# Substitutions in a minibinder against aminoacylase-1

The target is aminoacylase-1 from Tephritidae.

Target sequence: MSSWKDNKEIEIFREYLRIPSVHPDIDYAPTVEFLKKQSNDLGLPIAVLHPGSVEKPTVVITWVGQQPELPTIMLNSHMDVVPVYPDKWTHPPFAAEIDEEGRIFARGSQDMKCVGMQYLAAIRALRKNGVTLKRTVHVTFLPGSYERHKN

Starting binder: DFKRQFFFAALILLFGATGDEEVEKAAEELMKAFEEGDEEEAEEAFEELKKLAKENGIDPEIVELLYGLLFD

The predicted pose of the binder on its target:
Amino acid sequence: MSSWKDNKEIEIFREYLRIPSVHPDIDYAPTVEFLKKQSNDLGLPIAVLHPGSVEKPTVVITWVGQQPELPTIMLNSHMDVVPVYPDKWTHPPFAAEIDEEGRIFARGSQDMKCVGMQYLAAIRALRKNGVTLKRTVHVTFLPGSYERHKN
Amino acid sequence: DFKRQFFFAALILLFGATGDEEVEKAAEELMKAFEEGDEEEAEEAFEELKKLAKENGIDPEIVELLYGLLFD
Repeated sequence: MSSWKDNKEIEIFREYLRIPSVHPDIDYAPTVEFLKKQSNDLGLPIAVLHPGSVEKPTVVITWVGQQPELPTIMLNSHMDVVPVYPDKWTHPPFAAEIDEEGRIFARGSQDMKCVGMQYLAAIRALRKNGVTLKRTVHVTFLPGSYERHKN
Repeated sequence: DFKRQFFFAALILLFGATGDEEVEKAAEELMKAFEEGDEEEAEEAFEELKKLAKENGIDPEIVELLYGLLFD
């Protein structure tokens, strides 16, 4: 009946993309507020953490699985545009990286901000259809890299 | 494209929580078929995903609904 293009998910996605998120000076407060709304809408818990500094929050939205003792799955994304290495969930994820038309990337592109909303959209659709998961899933939204990568 | 990325994100959620290697392989075949524009391969991979969904306790109609959204 209605098109996916007119769907709320597309509008939510566009709203997220419009929040200023390009380095060097990112104010994450509007993004955190936006994610709190999404968490509330989904009915899922959210945590806002500051592991590095108070100006760089990390947001985690969690969907607790039916067997929470099993290892969790981390679906990582960013609130800014930063490369990330997201291949841990099982073993090689979809290793496709295509041209610039229709493409799916695991990392290293502006799409890492986009993928976070796609994870939430998928979660929303699955929950609407009565799906439950065995393992707990954490969707993370990391702040700008910047770089200090000293670990 | 948002719709394709949404579809594969939903597959990751549905099947990644099960850890099923055959699902990962079928999803990769579907992705490759899209890249090549091979509709027959895409449909074959999709049908395999539906079978695997059922084997993993996932309603295959959910997989079909998600797939249909790609062609909306």

All structures and outcomes here come from computation rather than experiment.

## 1. Asp72Trp

The binder's C-terminal Asp72 only grazes target Ser2, Ser3 and Trp4. Predicted binding is weaker with tryptophan, so the starting design remains the incumbent. The mutant cannot be placed reliably, leaving the cause unclear.

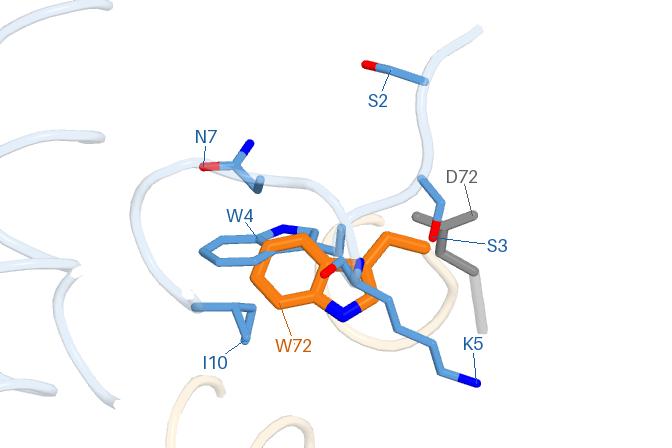
Asp72Trp overlaid on the earlier pose near target Ser2, Ser3 and Trp4, with the old side chain gray, the new one orange and target residues blue. Each close-up shows one of several predicted models, with close polar atoms joined by dashes; some don't hold up in repeat predictions, and the text doesn't count them.

## 2. Met31Gly

Met31, in binder helix 2, brushes target Phe94. The prediction is essentially unchanged, and the incumbent stays. The mutant's pose is uncertain, but this marginal contact probably contributes little.

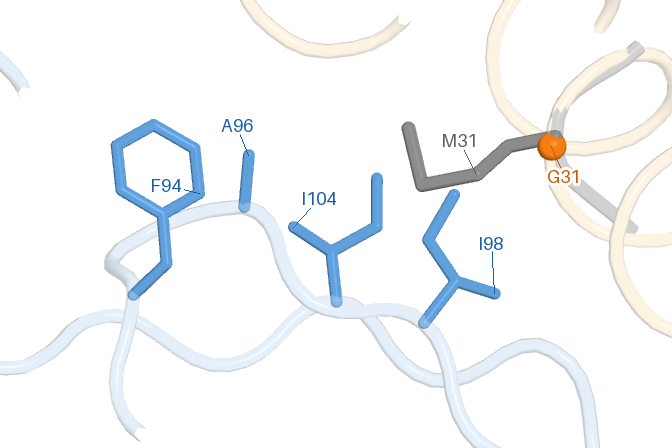
Met31Gly near target Phe94, Ala96, Ile98 and Ile104.

## 3. Arg4Gln/Leu13Ala

Both positions lie in binder helix 1. Arg4 has no consistent partner, while Leu13 nestles among target Leu75, Ala122, Ile123, Leu126 and Val137. The calculation disfavors the pair, which is dropped. No dependable pose emerges. Alanine plausibly leaves that hydrophobic pocket underfilled, though the two effects cannot be separated.

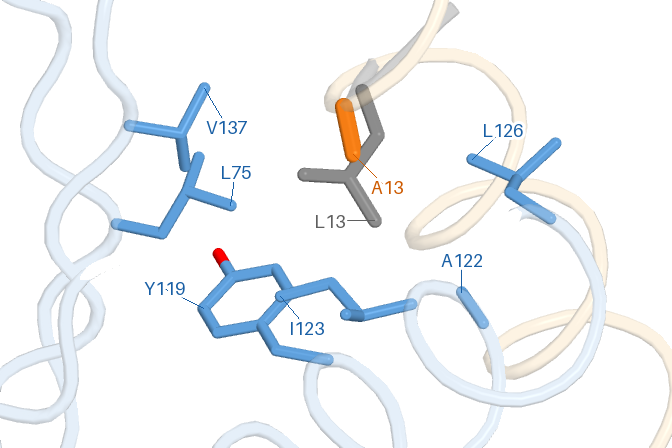
Leu13Ala among target Leu75, Tyr119, Ala122, Ile123, Leu126 and Val137.

## 4. Arg4Ile

Binder Arg4, with no lasting target contact, now changes alone. The modelled interaction is about the same, and the incumbent stays. Isoleucine finds no partner either, and binder Leu69 leaves target Trp4. Position 4 appears to matter little.

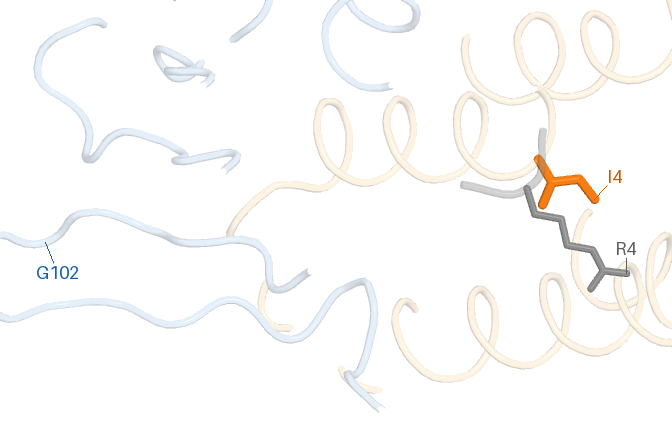
Arg4Ile near target Gly102.

## 5. Ala17Gly

Ala17, in the loop after binder helix 1, lightly touches target Ile73, Lys134 and Arg135. Predicted binding is stronger, making this mutant the incumbent.

The pose shifts, and the Gly17 backbone hydrogen-bonds to Arg135. Binder Phe2 gains target Glu9 and binder Leu65 gains target Asn129, while binder Phe6 and Leu69 lose target Trp4. Lacking a side chain, glycine probably lets the loop settle more comfortably against the target.

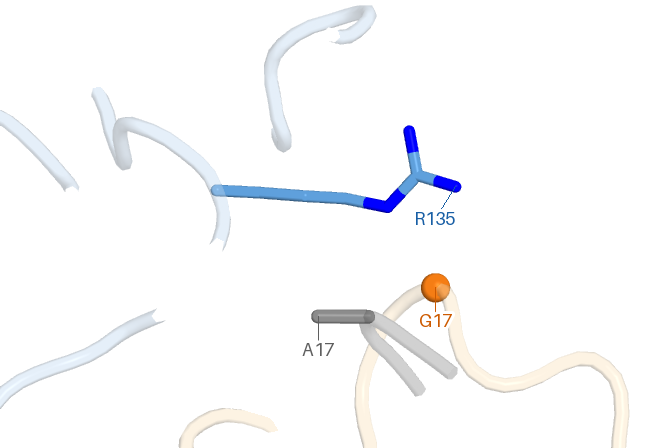
Ala17Gly beside target Arg135, with the old binder overlaid on the new pose.

## 6. Ile62Val

Ile62, in binder helix 4, rests against target Val131. Valine comes out behind in the prediction and is not kept.

It still reaches Val131, and binder Phe2 picks up target Ala121. However, binder Gln5 loses its hydrogen bond to target Gln118, and binder Leu14 loses target Leu126. The shorter side chain may support the surrounding packing less well.

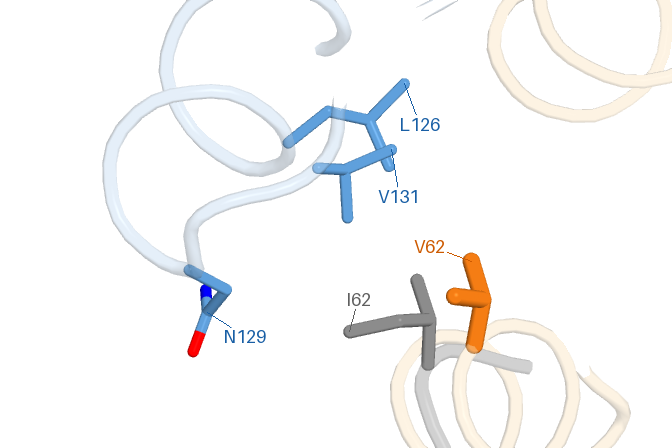
Ile62Val near target Leu126, Asn129 and Val131.

## 7. Gly17Met

Binder Gly17 hydrogen-bonds through its backbone to target Arg135. With methionine, the modelled interaction gets much weaker, so glycine stays. The mutant has no trustworthy pose, and a long side chain likely has no room here.

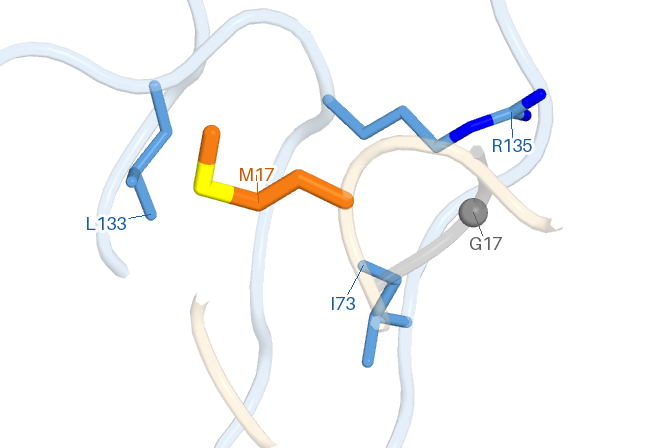
Gly17Met overlaid on the earlier pose near target Ile73, Leu133 and Arg135.

## 8. Phe6Leu

Phe6, in binder helix 1, covers Ala121, Ala122 and Ala125 on a target helix. The calculation disfavors leucine, and the incumbent stands.

In a shifted pose, Leu6 keeps Ala121 and Ala122 but misses Ala125. Leucine's particular shape may suit this surface poorly, although the contacts do not settle the cause.

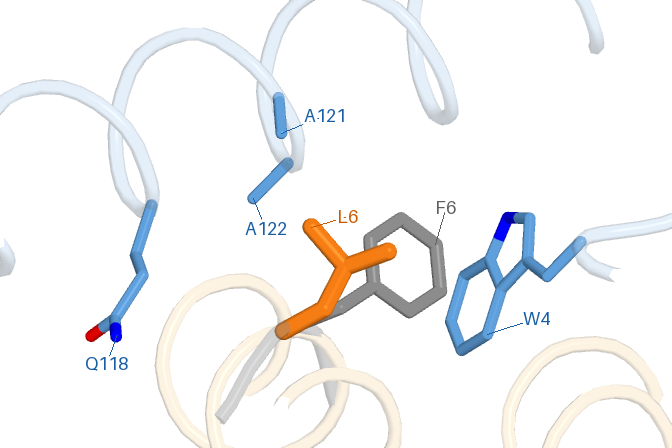
Phe6Leu near target Trp4, Gln118, Ala121 and Ala122, with the old binder overlaid on the new pose.

## 9. Gly17Phe

An aromatic residue replaces binder Gly17, the backbone partner of target Arg135. Predicted binding is far weaker, and the substitution is discarded. As with methionine, no reliable pose is found, which again suggests crowding.

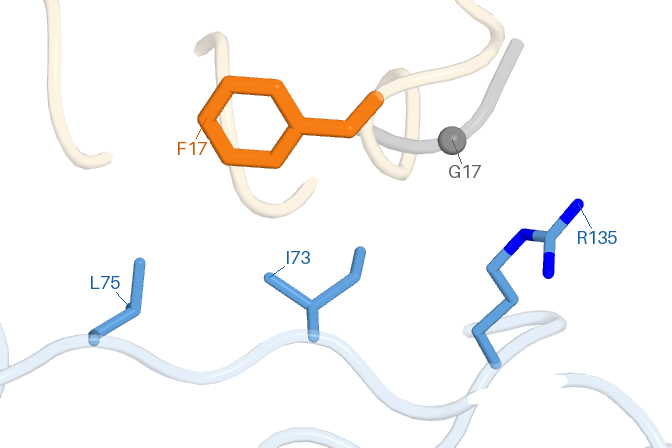
Gly17Phe overlaid on the earlier pose near target Ile73, Leu75 and Arg135.

## 10. Leu13Ile

Binder Leu13 occupies the pocket formed by target Leu75, Ala122, Ile123, Leu126 and Val137. Isoleucine comes out ahead in the prediction and joins Gly17 in the new incumbent.

The pose moves, and Ile13 trades Ala122 and Val137 for target Leu133 while keeping the rest. Binder Phe6 returns to target Trp4, to which binder Leu69 now makes a backbone hydrogen bond. Isoleucine has leucine's volume but branches nearer the backbone, so the gain probably reflects shape.

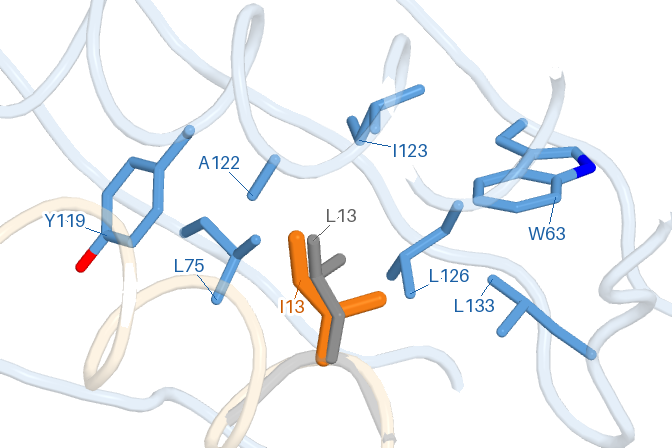
Leu13Ile among target Leu75, Ile123, Leu126 and Leu133, with the old binder overlaid on the new pose.

## 11. Gln5Asn/Phe6Val

In binder helix 1, Gln5 lies against target Gln118 and hydrogen-bonds to it, while Phe6 touches target Trp4, Ala121, Ala122 and Ala125. The calculation strongly favors the pair, and both substitutions are carried forward.

Asn5 contacts Gln118 and target Trp89, making a backbone hydrogen bond with the latter. Val6 sits against Gln118, Ala121 and Ala122. Binder Ala27 and Met31 gain target Pro92 and His91, respectively. Binder Phe2 loses Gln118, and binder Leu69 loses its bond to Trp4.

Together, the smaller residues may let the Trp89 loop and the binder fit more closely. Neither can be credited alone.

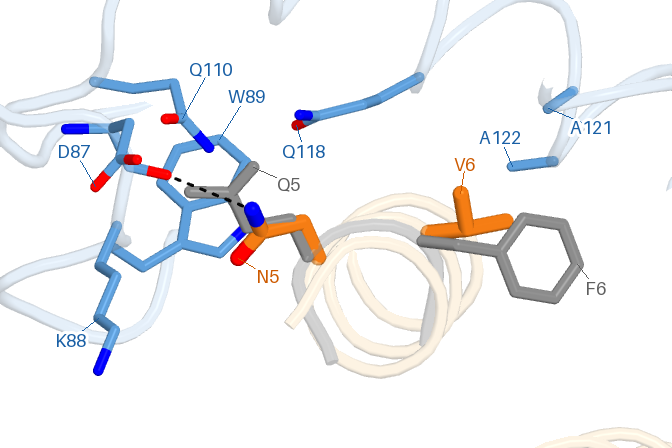
Gln5Asn/Phe6Val near target Trp89, Gln118, Ala121 and Ala122.

## 12. Gly17Ser

Binder Gly17, still bonded to target Arg135, acquires a small polar side chain. The modelled interaction gets much weaker, so glycine is retained.

Ser17 touches target Leu133 and hydrogen-bonds to the backbone of target Lys134 and Arg135. Yet the pose shifts: binder Asn5 loses target Trp89 entirely, and binder Leu11 loses target Phe94. New contacts from binder Phe2 to target Gln118 and binder Ala10 to target Leu126 evidently do not compensate. Even a small side chain seems to displace the binder.

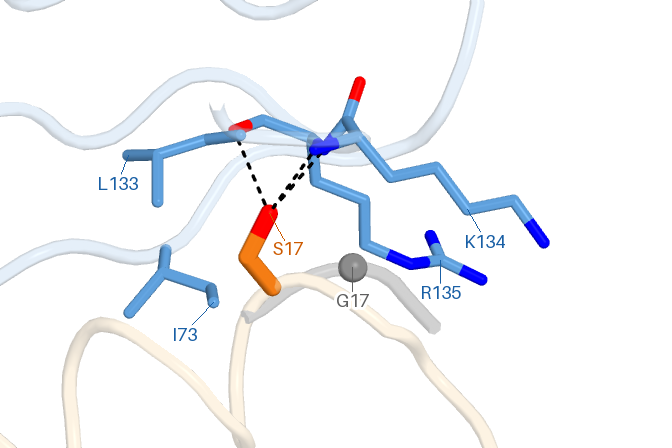
Gly17Ser near target Ile73, Leu133, Lys134 and Arg135, with the old binder overlaid on the new pose.

## 13. Thr18Phe/Asp72Gln

Neither binder loop residue has a persistent target contact in the incumbent. This mutant comes out behind in the prediction and is set aside.

Phe18 finds no partner, and Gln72 just grazes target Ser3. The pose shifts with the same distant gains and losses as in Gly17Ser. Losing the Trp89 and Phe94 contacts may explain the result, but the pair does not show which substitution is responsible.

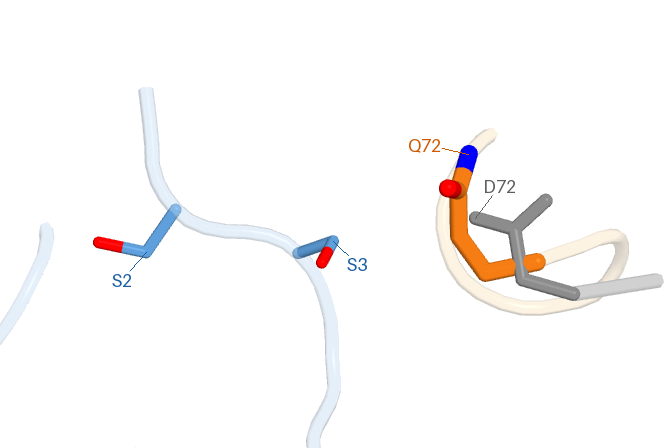
Asp72Gln near target Ser2 and Ser3.

## 14. Gly17Ser/Val23Gly

Binder Gly17 bonds to target Arg135, and Val23, in binder helix 2, leans on target Phe94. Predicted binding is weaker, and neither substitution is kept.

Ser17 repeats its local contacts and the same distant changes follow, while Gly23 lets go of Phe94. Serine alone fares badly enough to account for the decline. The contacts do not explain why the pair suffers less.

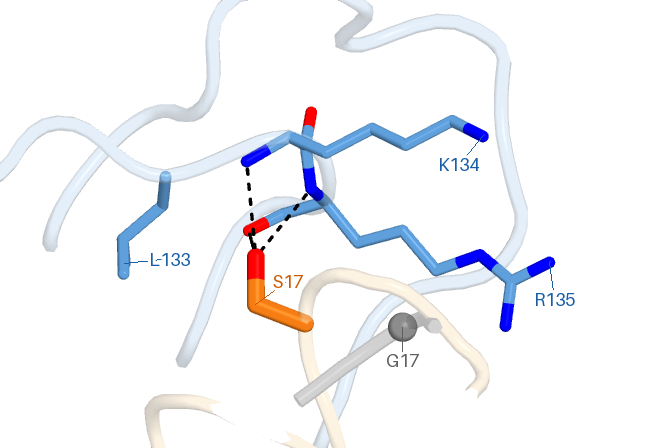
Gly17Ser near target Leu133, Lys134 and Arg135, with the old binder overlaid on the new pose.

## 15. Thr18Phe

Binder Thr18, which has no stable target partner, now changes alone. Phenylalanine is disfavored by the calculation, so threonine stays.

Phe18 makes no lasting contact either. The Asn5 and Leu11 contacts with target Trp89 and Phe94 disappear again, while binder Phe2 and Ala10 make the same gains and binder Gly16 adds a backbone hydrogen bond to target Arg135. The ring probably acts indirectly, by altering the binder's loop.

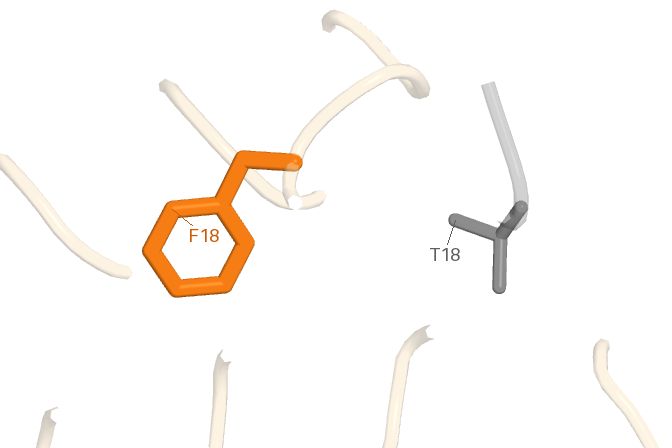
Thr18Phe with the old binder overlaid on the new pose and no target residue close enough to draw.

## 16. Leu69Ala

Leu69, in binder helix 4, only skims target Trp4. Predicted binding is about level, and the incumbent is kept. Ala69 contacts target Met1 and Trp4, suggesting that this edge of the interface accepts a smaller residue without benefiting from it.

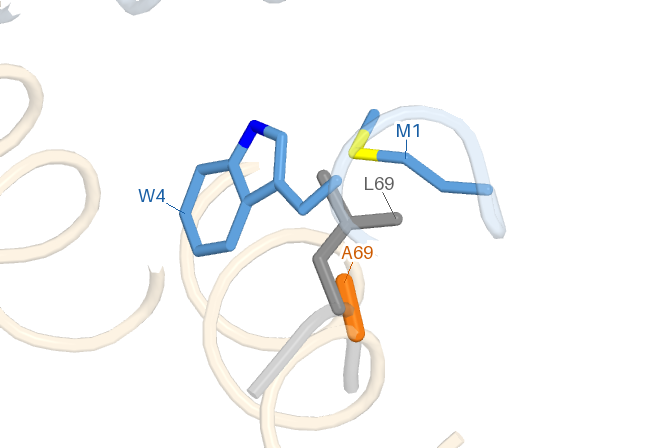
Leu69Ala beside target Met1 and Trp4.

## 17. Asp72Gln

Binder Asp72 has no regular contact with the target. Glutamine makes no real difference to the prediction and is not adopted.

Gln72 brushes target Ser3, binder Phe2 gains target Gln118, and binder Leu11 loses target Phe94. Asn5 keeps its hold on target Trp89. This points to Thr18Phe as the liability in mutant 13, and suggests that the Trp89 contact matters more than Leu11's.

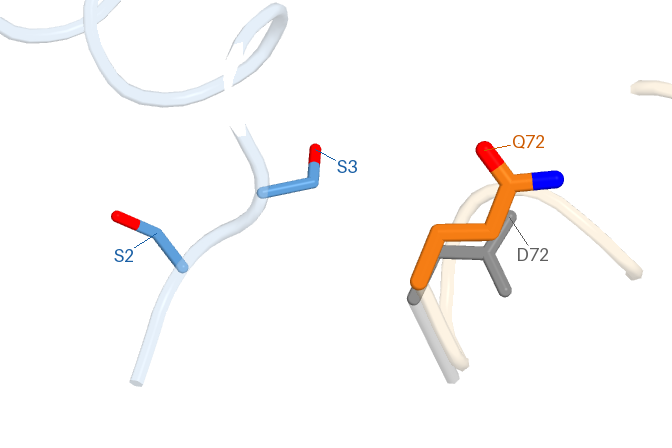
Asp72Gln near target Ser2 and Ser3.

## The resulting design

The best design is mutant 11, which carries Gln5Asn/Phe6Val/Leu13Ile/Ala17Gly. Its predicted binding is far stronger than the starting binder's, and its interface is modelled with confidence.

Final binder: DFKRNVFFAALIILFGGTGDEEVEKAAEELMKAFEEGDEEEAEEAFEELKKLAKENGIDPEIVELLYGLLFD

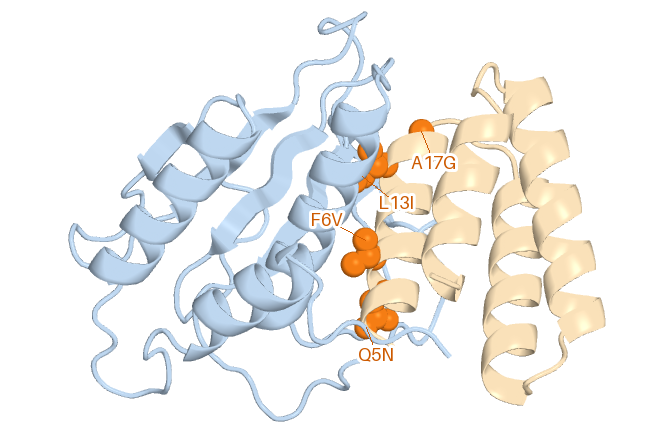
The whole final complex, with the target pale blue, the binder pale orange and side chains that differ from the start as orange spheres.

## What the predictions favor against this target

Binder helix 1 carries much of the interface. The predictions favor a sizeable branched hydrophobe at position 13, with isoleucine ahead of leucine, in the pocket of target Leu75, Ile123, Leu126 and Leu133. They also favor compact Asn5 and Val6 as a pair, facing target Trp89, Gln118, Ala121 and Ala122. Position 17, beside target Arg135, does best with glycine, ahead of alanine, serine, methionine and phenylalanine.

Around this core, binder Phe2 meets target Glu9, Ile10 and Phe13, binder helix 2 lies along the target loop from Trp89 to Ala95, and binder Ile62 is preferred over valine against target Val131. The substitutions tried singly at positions 4, 31 and 69 offer no predicted gain.

The calculations argue against any side chain tested at 17, leucine at 6, phenylalanine at 18 and tryptophan at 72. Extra local hydrogen bonds also appear to be a poor trade when they come with the loss of binder Asn5's contact with target Trp89.